# Side-chain changes in an antibody Fv modelled against an Arm DNA-binding domain

The target is an Arm DNA-binding domain-containing protein from Gammaproteobacteria.

Target sequence: MALSDTKLRGLYGKPYSGPAEITEGDGLSVRITPAGTITFQYRYRWNGKPVRLTVGRYPSTSLKYARVIVGEMRALYM

Starting Fv, numbered sequentially along each chain: VH: DVKLVESGGGLVKLGGSLKLSCAASGFTFSKHGMSWVRQTPEKRLELVATIYKEPDVTYHPDTMKGRFTISRDNAKNTLYLQMSSLKSEDTALYYCARNHPRIFFLMEYWGQGTTLTVSS VL: DVVMTQTPLSLPVSLGDPASISCRSSQSIPEIFGHILLHWYLQKPGQSPKLLIYKLSNRYSGVPDKFSGSGSGTDFTLKISRVEAEDQGVYFCSQTSVESITFGGGTKLEIK

In silico complex, binder last:
């Protein structure tokens, strides 16, 4: 289940009626508004509680950058 | 010994362009993320851009986007900043910095800086 | 963007006295795996900034134990137990939890 630049480009800035959140894996997801704004988020659980962190907004934040940042956030666990 | 030496600063007219360089030595350049940080005349520090060890992975704050481009040449151990459409508020001392390997955006080592002055 | 506000802007201190520098964020700094990514840099006169404290309270290599950082939420503090001449300079807080790095405006510490 992977996001792609083509998919995000097709969704961005357009009316959207699909799921508000689309997961990539390893805690990375996008949140999509009805207006077609796209926000990258990192989700994980910490001490039994869900945590959501904003990574950035498409297209200013690319999918490739979002994947790198999530990798760096995961490295902080160690 | 980590060494970061910036160059290419100078006086540039409004709307002009300039390319800054940072020569790196004392570490394996290709394995580290790098940043440009500027210090305004009011002494405020601002991130200009970050590039990861993967040269096509970059970050530019929205205020810098479209005007400034960070790049690197790992074969030459050199970091670059291409600047265009320069404004008076871009007048600053520009630092090259090496990022911490595990704590994102933490600037572990800084160069001495190179001065850009934008005049009318 | 997160705005980091430092107080005071200028801090004259007698030699040997303690000093305390405040940093406040415009929004709560989120934890990342329990880490508070709030950092301090020192720029001594005529020098570039140098990392002093990282992840709230960890002293960087070579930093004396007279420096300590603390805080939570929106309020953070750097303390210097006994100020010496070599401690003069501008202290900057910064955060890296929200999007990228943002810096406080700086606090100039001077021996009076």
């Amino acid at each position: 289940m992977a996001l792609s630049d083509t998919k995000l480009r097709g969704l961005y800035g357009k009316p959207y009626s699909g799921p508000a959140e689309i997961t990539e894996g390893d805690g990375l997801s996008v949140r999509i508004t009805p207006a077609g704004t796209i926000t990258f988020q990192y989700r994980y659980r910490w001490n039994g509680k869900p945590v959501r962190l904003t990574v950035g907004r498409y297209p200013s934040t690319s999918l490739k950058y979002a994947r790198v940042i999530v990798g760096e956030m995961r490295a902080l666990y160690m | 010994d980590v060494k970061l030496v910036e160059s290419g600063g100078g006086l540039v007219k409004l709307g002009g362009s300039l390319k800054l360089s940072c020569a790196a030595s004392g570490f394996t350049f290709s394995k580290h993320g790098m940043s440009w940080v500027r210090q305004t005349p009011e002494k405020r520090l601002e991130l200009v851009a970050t590039i990861y060890k993967e040269p096509d992975v970059t970050y530019h704050p929205d205020t810098m986007k479209g005007r400034f481009t960070i790049s690197r040449d790992n074969a030459k151990n050199t970091l670059y900043l291409q600047m265009s459409s320069l404004k008076s508020e871009d007048t600053a001392l520009y630092y090259c910095a090496r990022n911490h390997p595990r704590i994102f955006f933490l600037m572990e080592y800084w160069g001495q800086g190179t001065t850009l002055t934008v005049s009318s | 963007d997160v705005v980091m506000t430092q107080t005071p802007l200028s801090l004259p201190v007698s030699l040997g006295d303690p000093a305390s520098i405040s940093c406040r964020s415009s929004q709560s700094i989120p934890e990342i795996f329990g880490h508070i990514l709030l950092h301090w840099y020192l720029q001594k006169p005529g020098q570039s900034p140098k990392l002093l404290i990282y992840k709230l309270s960890n002293r960087y290599s070579g930093v004396p134990d007279k420096f300590s950082g603390s805080g939570s939420g929106t309020d953070f503090t750097l303390k210097i137990s006994r100020v010496e001449a070599e401690d003069q300079g501008v202290y900057f807080c910064s955060q890296t939890s929200v999007e990228s790095i943002t810096f406080g405006g700086g606090t100039k510490l001077e021996i009076k």

All structures and binding effects here are model predictions, and experiments might show otherwise.

## Round 1: VL position 33

The starting Fv, as the first working design, receives F to L at VL position 33, in CDR-L1. F33 nestles among target Y42, Y44, W46, M73, R74, L76 and Y77, and its backbone hydrogen-bonds to Y44. After this change, the binder is predicted to hold the target more loosely. No reliable binding mode emerges, and F33 stays. Leucine is hydrophobic, but probably lacks the broad, flat face this aromatic pocket suits.

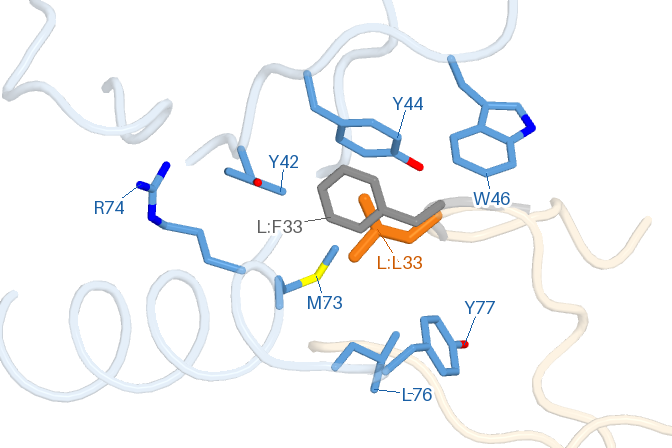
F to L at VL position 33 near target Y42, Y44, W46 and Y77, with the old side chain gray, the new orange and target residues blue. These views use one predicted model apiece and draw its polar contacts as dashes; some don't hold up in repeat predictions, and the text doesn't count them.

## Round 2: VH position 59 and VL position 31

Y becomes E at VH position 59, and E becomes A at VL position 31. Y59 rests against target Y65, while the E31 backbone hydrogen-bonds to target Y44. Of the two, working design and variant, the better predicted binder is by far the working design. The variant's placement is uncertain. Replacing an aromatic contact with a charge may be costly, but the changes cannot be separated.

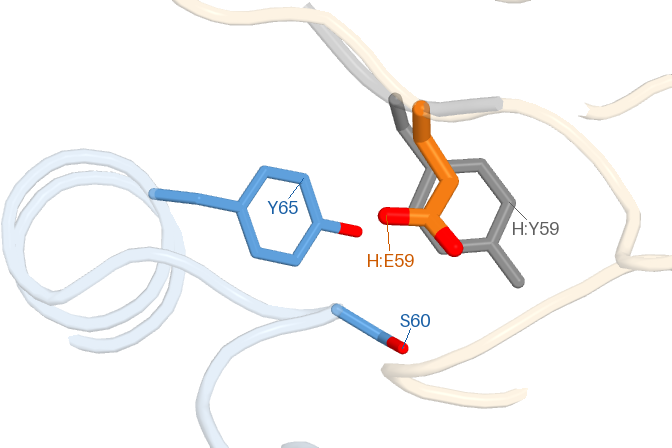
Y to E at VH position 59, with target S60 and Y65.

## Round 3: VH position 57 and VL position 34

V becomes T at VH position 57, and G becomes R at VL position 34. V57 contacts target K64, Y65 and V68; G34 grazes target W46. Predicted binding moves sharply downward, and both changes are dropped. With no dependable complex to inspect, either added polarity at 57 or lost glycine flexibility at 34 could be responsible.

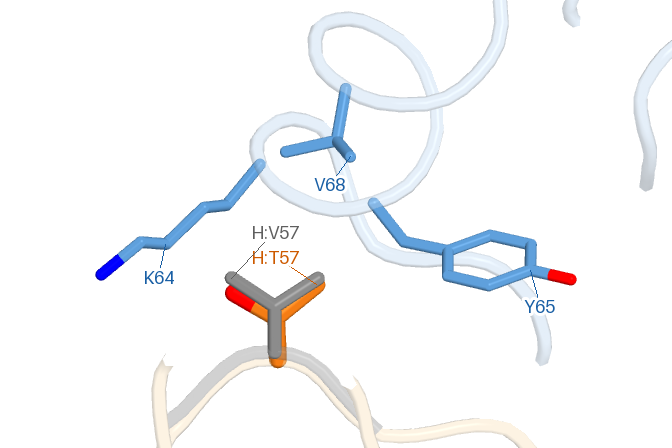
V to T at VH position 57, with target K64, Y65 and V68.

## Round 4: VH position 102 and VL position 32

R becomes S at VH position 102, and I becomes E at VL position 32. R102 brushes target E72 and L76, while I32 lies against target L53 and L76. Once both are in the sequence, expected affinity is much lower, so neither stays. The variant finds no convincing placement. A carboxylate between leucines is a plausible cause, though the serine may contribute.

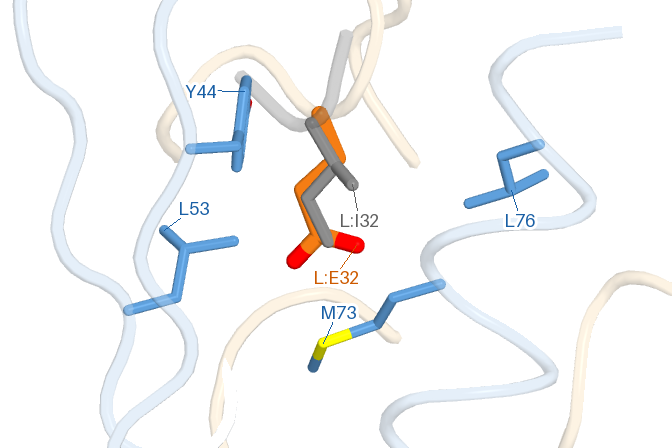
I to E at VL position 32, overlaid on the earlier pose, with target Y44, L53, M73 and L76.

## Round 5: VL position 33

F to S at VL position 33 removes the ring from among target Y42, Y44, W46 and Y77. In silico, this looks like a major downgrade and is discarded. The complex is again uncertain. Small, polar serine fares worse than leucine, suggesting that the pocket needs hydrophobic bulk and prefers it aromatic.

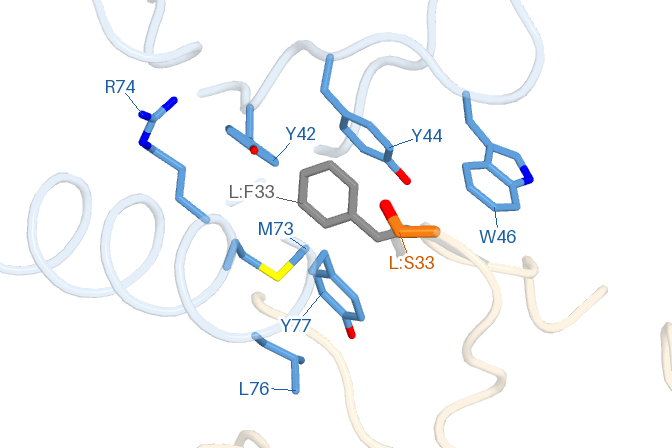
F to S at VL position 33, with target Y42, Y44, W46 and Y77.

## Round 6: VL position 30

P to L at VL position 30 alters a residue touching target L53. If this change is made, the binder is predicted to bind about equally well, so P30 remains. L30 still meets L53, while VL I32 trades target L76 for Y42 and Y44. Either nonpolar residue apparently suffices.

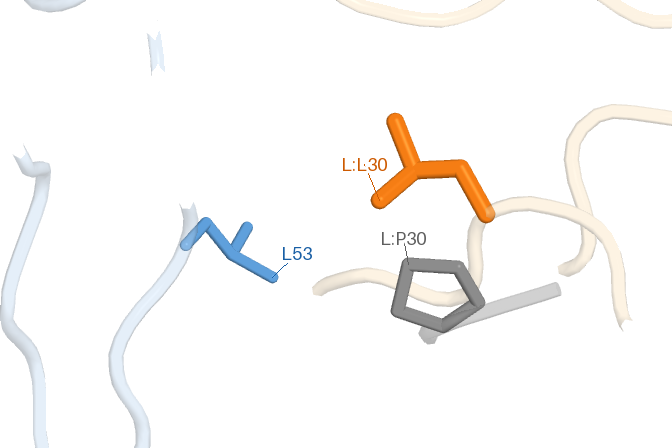
P to L at VL position 30, with target L53.

## Round 7: VH position 104

F to Y at VH position 104, in CDR-H3, adds a hydroxyl to a ring contacting target E72, M73 and L76. Afterwards, the modelled binder holds on about as tightly as before, and F104 is retained. Y104 exchanges L76 for I69, perhaps an even trade along the helix.

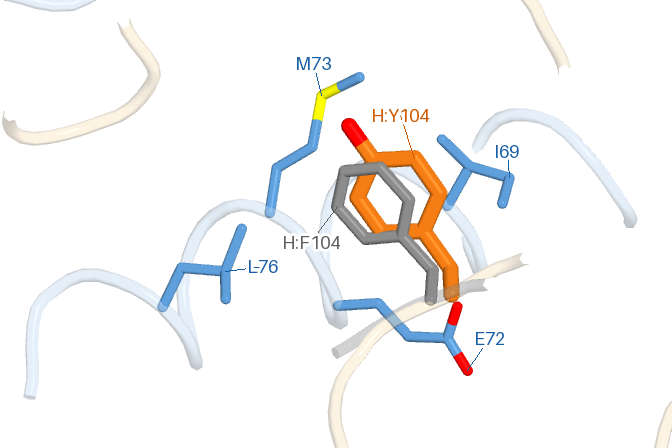
F to Y at VH position 104, with target I69, E72, M73 and L76.

## Round 8: VH positions 57 and 59

V becomes P at VH position 57, and Y becomes D at VH position 59. Both original CDR-H2 residues touch target Y65, and V57 also meets K64 and V68. The working design is the better predicted binder of the two. P57 makes no lasting contact, D59 lies against K64, and VH P61 now meets Y65. Poorer hydrophobic coverage of the helix probably explains the loss.

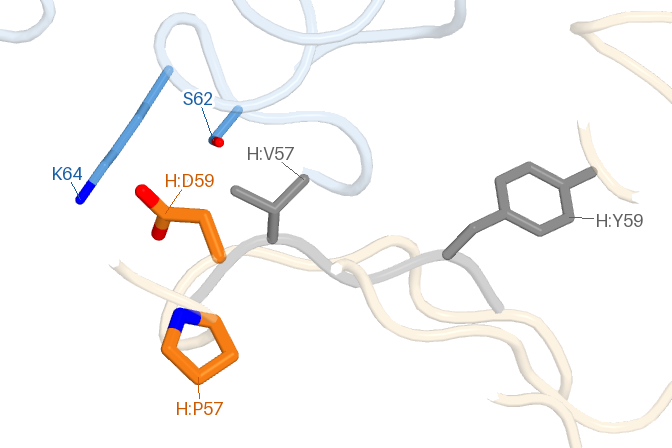
V to P at VH position 57 and Y to D at VH position 59, with target S62 and K64 and the old binder overlaid on the new pose.

## Round 9: VH position 57

V to L at VH position 57 enlarges the side chain facing target K64, Y65 and V68. Predicted binding moves in neither direction, and V57 stays. Leucine preserves those contacts, suggesting some latitude in aliphatic size. New polar links, including a salt bridge from VL E99 to target R57, bring no net benefit.

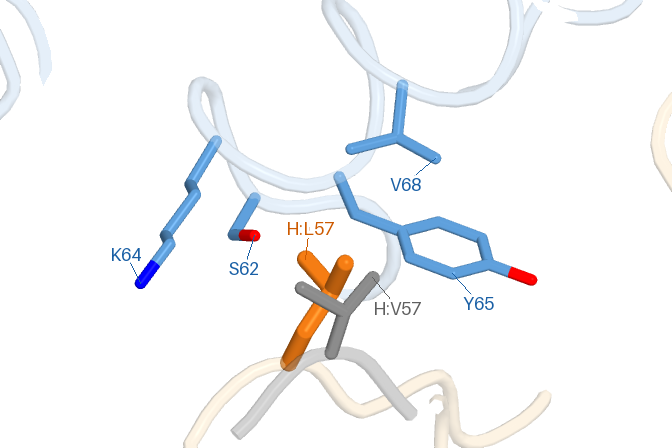
V to L at VH position 57, with target K64, Y65 and V68.

## Round 10: VH position 104 and VL position 37

F becomes Y at VH position 104, and L becomes F at VL position 37. Both originals touch target L76, with F104 also reaching E72 and M73. With these changes, expected affinity is lower, and neither is adopted. Y104 meets only I69, F37 has no stable contact, and VL I32 and F33 both lose L76. Since Y104 alone is neutral, the bulkier F37 probably disturbs packing around L76, at least in this combination.

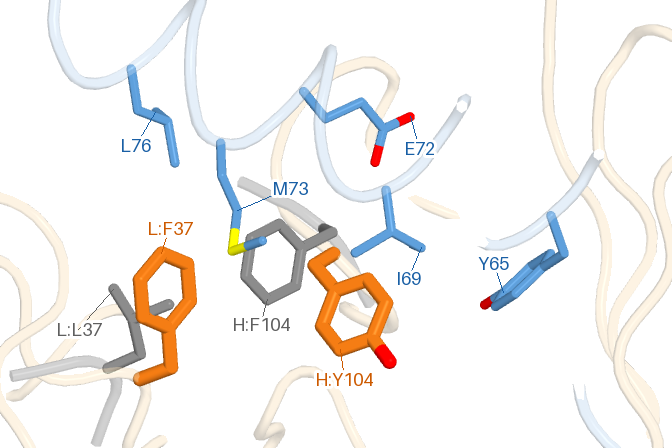
F to Y at VH position 104 and L to F at VL position 37, with target I69, E72, M73 and L76.

## Round 11: VL position 31

E to K at VL position 31 reverses the charge of a residue whose backbone hydrogen-bonds to target Y44. Computationally, this looks like an upgrade, and it enters the working design. K31 only skims Y44 and L53, so its own contacts do not explain the gain. Elsewhere, VL V98 gains target L53 and V55, and VH Y52 hydrogen-bonds to target Y65, hinting at a reseated Fv.

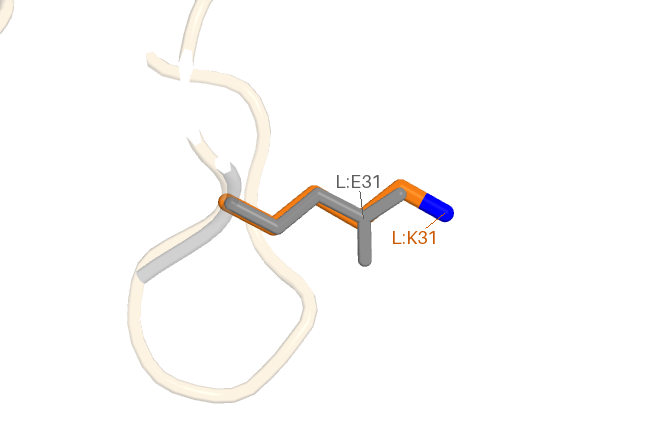
E to K at VL position 31, with no target residue near enough to draw.

## Round 12: VH position 52

Y to R at VH position 52 replaces a ring that hydrogen-bonds to target Y65 and covers Y65, V68, I69 and E72. If it is made, the binder is expected to bind far worse, so Y52 stays. R52 forms a salt bridge with E72 but loses the packing, and VH F104 leaves E72 and L76. An ion pair seems a poor substitute for covering this largely nonpolar surface.

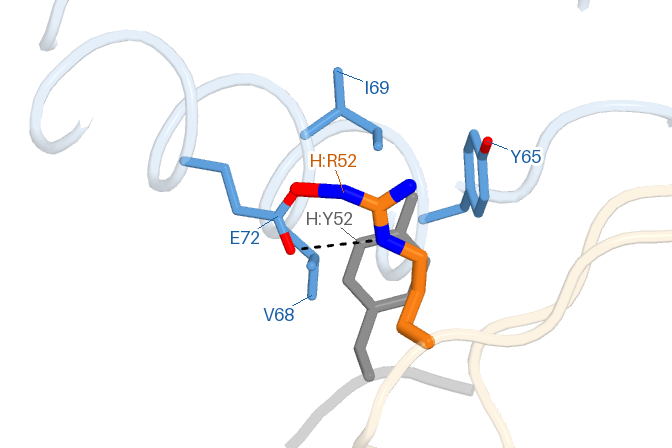
Y to R at VH position 52, with target Y65, V68, I69 and E72.

## Round 13: VH position 102 and VL position 98

R becomes Y at VH position 102, and V becomes P at VL position 98, in CDR-L3. R102 grazes target E72, A75 and L76; V98 contacts target L53, V55 and M73. After both changes, the predicted hold is tighter, and both are carried forward. Y102 settles firmly onto E72, A75 and L76, whereas P98 makes only light contacts. The ring may cover the helix better, but this pair alone cannot apportion credit.

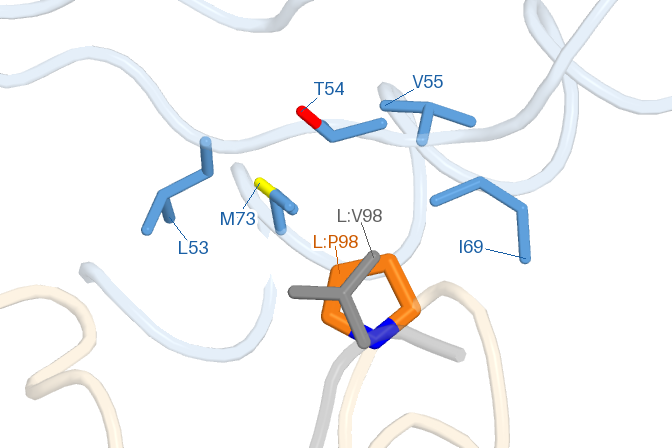
V to P at VL position 98, with target L53, T54, V55, I69 and M73.

## Round 14: VH position 52

Y to T at VH position 52 shortens a residue that now contacts target Y65, V68 and E72 and hydrogen-bonds to Y65. Of the two, the working design is predicted to bind better. T52 keeps Y65 and V68 but loses E72 and the hydrogen bond, while VH V57 slips off V68. Threonine is probably too small to span this patch.

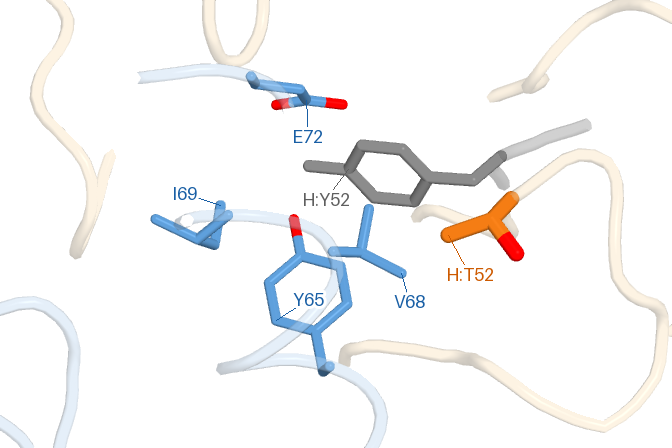
Y to T at VH position 52, with target Y65, V68, I69 and E72.

## Round 15: VL position 99

E to D at VL position 99 shortens an acidic side chain touching target T54. Computed binding shifts neither up nor down, and E99 remains. D99 touches T54 and V55, so this strand appears to accept either length.

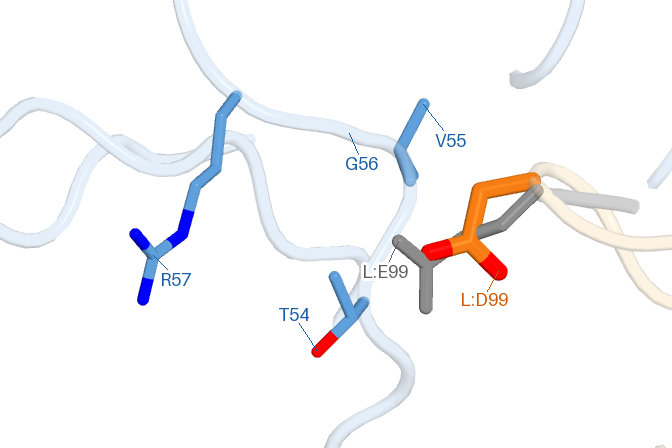
E to D at VL position 99, with target T54, V55, G56 and R57.

## Round 16: VH position 102

Y to R at VH position 102 restores arginine in place of the ring on target E72, A75 and L76. Once it is back, predicted affinity is lower, so Y102 stays. R102 retains only A75, and VL F33 loses L76. With VL P98 held constant, this shows that tyrosine itself contributes, probably through broader packing.

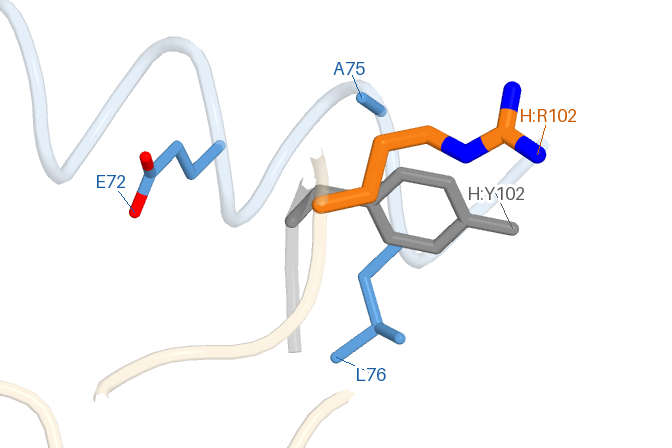
Y to R at VH position 102, with target E72, A75 and L76.

## Round 17: VH position 52

Y to F at VH position 52 removes the hydroxyl from the residue that hydrogen-bonds to target Y65 and contacts Y65, V68 and E72. In silico, this looks like an improvement, and it is kept. F52 preserves the packing and adds I69, while VH I103 and the VL H35 hydrogen bond engage target L76. Together with the arginine and threonine results, this suggests that the site rewards a nonpolar ring more than polar bonding.

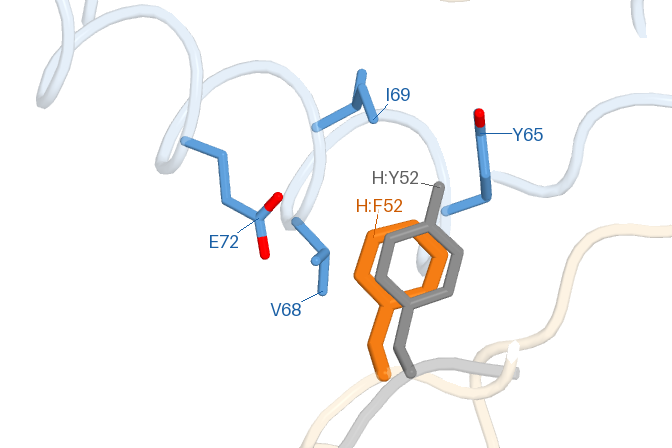
Y to F at VH position 52, with target Y65, V68, I69 and E72.

## The final design and what the target favors

The best design carries VH F52 and Y102 with VL K31 and P98. It is predicted to bind far better than the starting Fv, with a confidently modelled interface.

Final sequence: VH: DVKLVESGGGLVKLGGSLKLSCAASGFTFSKHGMSWVRQTPEKRLELVATIFKEPDVTYHPDTMKGRFTISRDNAKNTLYLQMSSLKSEDTALYYCARNHPYIFFLMEYWGQGTTLTVSS VL: DVVMTQTPLSLPVSLGDPASISCRSSQSIPKIFGHILLHWYLQKPGQSPKLLIYKLSNRYSGVPDKFSGSGSGTDFTLKISRVEAEDQGVYFCSQTSPESITFGGGTKLEIK

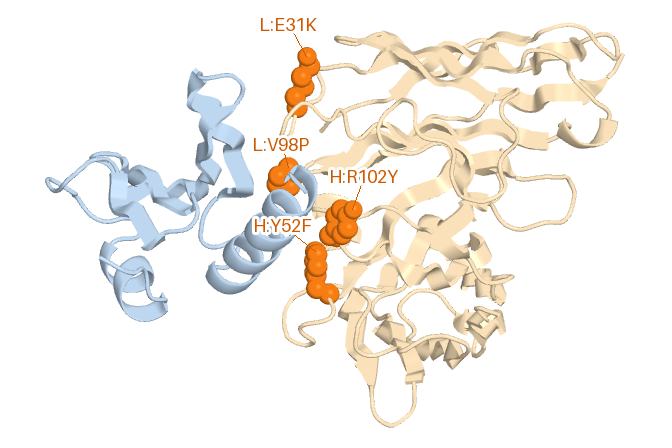
The final complex, with the target pale blue, the binder pale orange and side chains that differ from the start as orange spheres.

The predictions favor aromatic rings at three sites: VL F33 among target Y42, Y44, W46, M73 and Y77; VH F52 across target Y65, V68, I69 and E72; and VH Y102 on target E72, A75 and L76. VH position 104 accepts F or Y, and VH position 57 accepts V or L. Lysine is favored over glutamate at VL position 31, for unclear reasons, while the separate value of VL P98 is untested.

The predictions argue against shrinking the rings at VL position 33 or VH position 52, and against placing arginine at VH position 52 or 102 despite the nearby target E72. More tentatively, because the evidence comes from paired changes, they disfavor acidic residues at VH position 59 or VL position 32 and added bulk at VL position 37.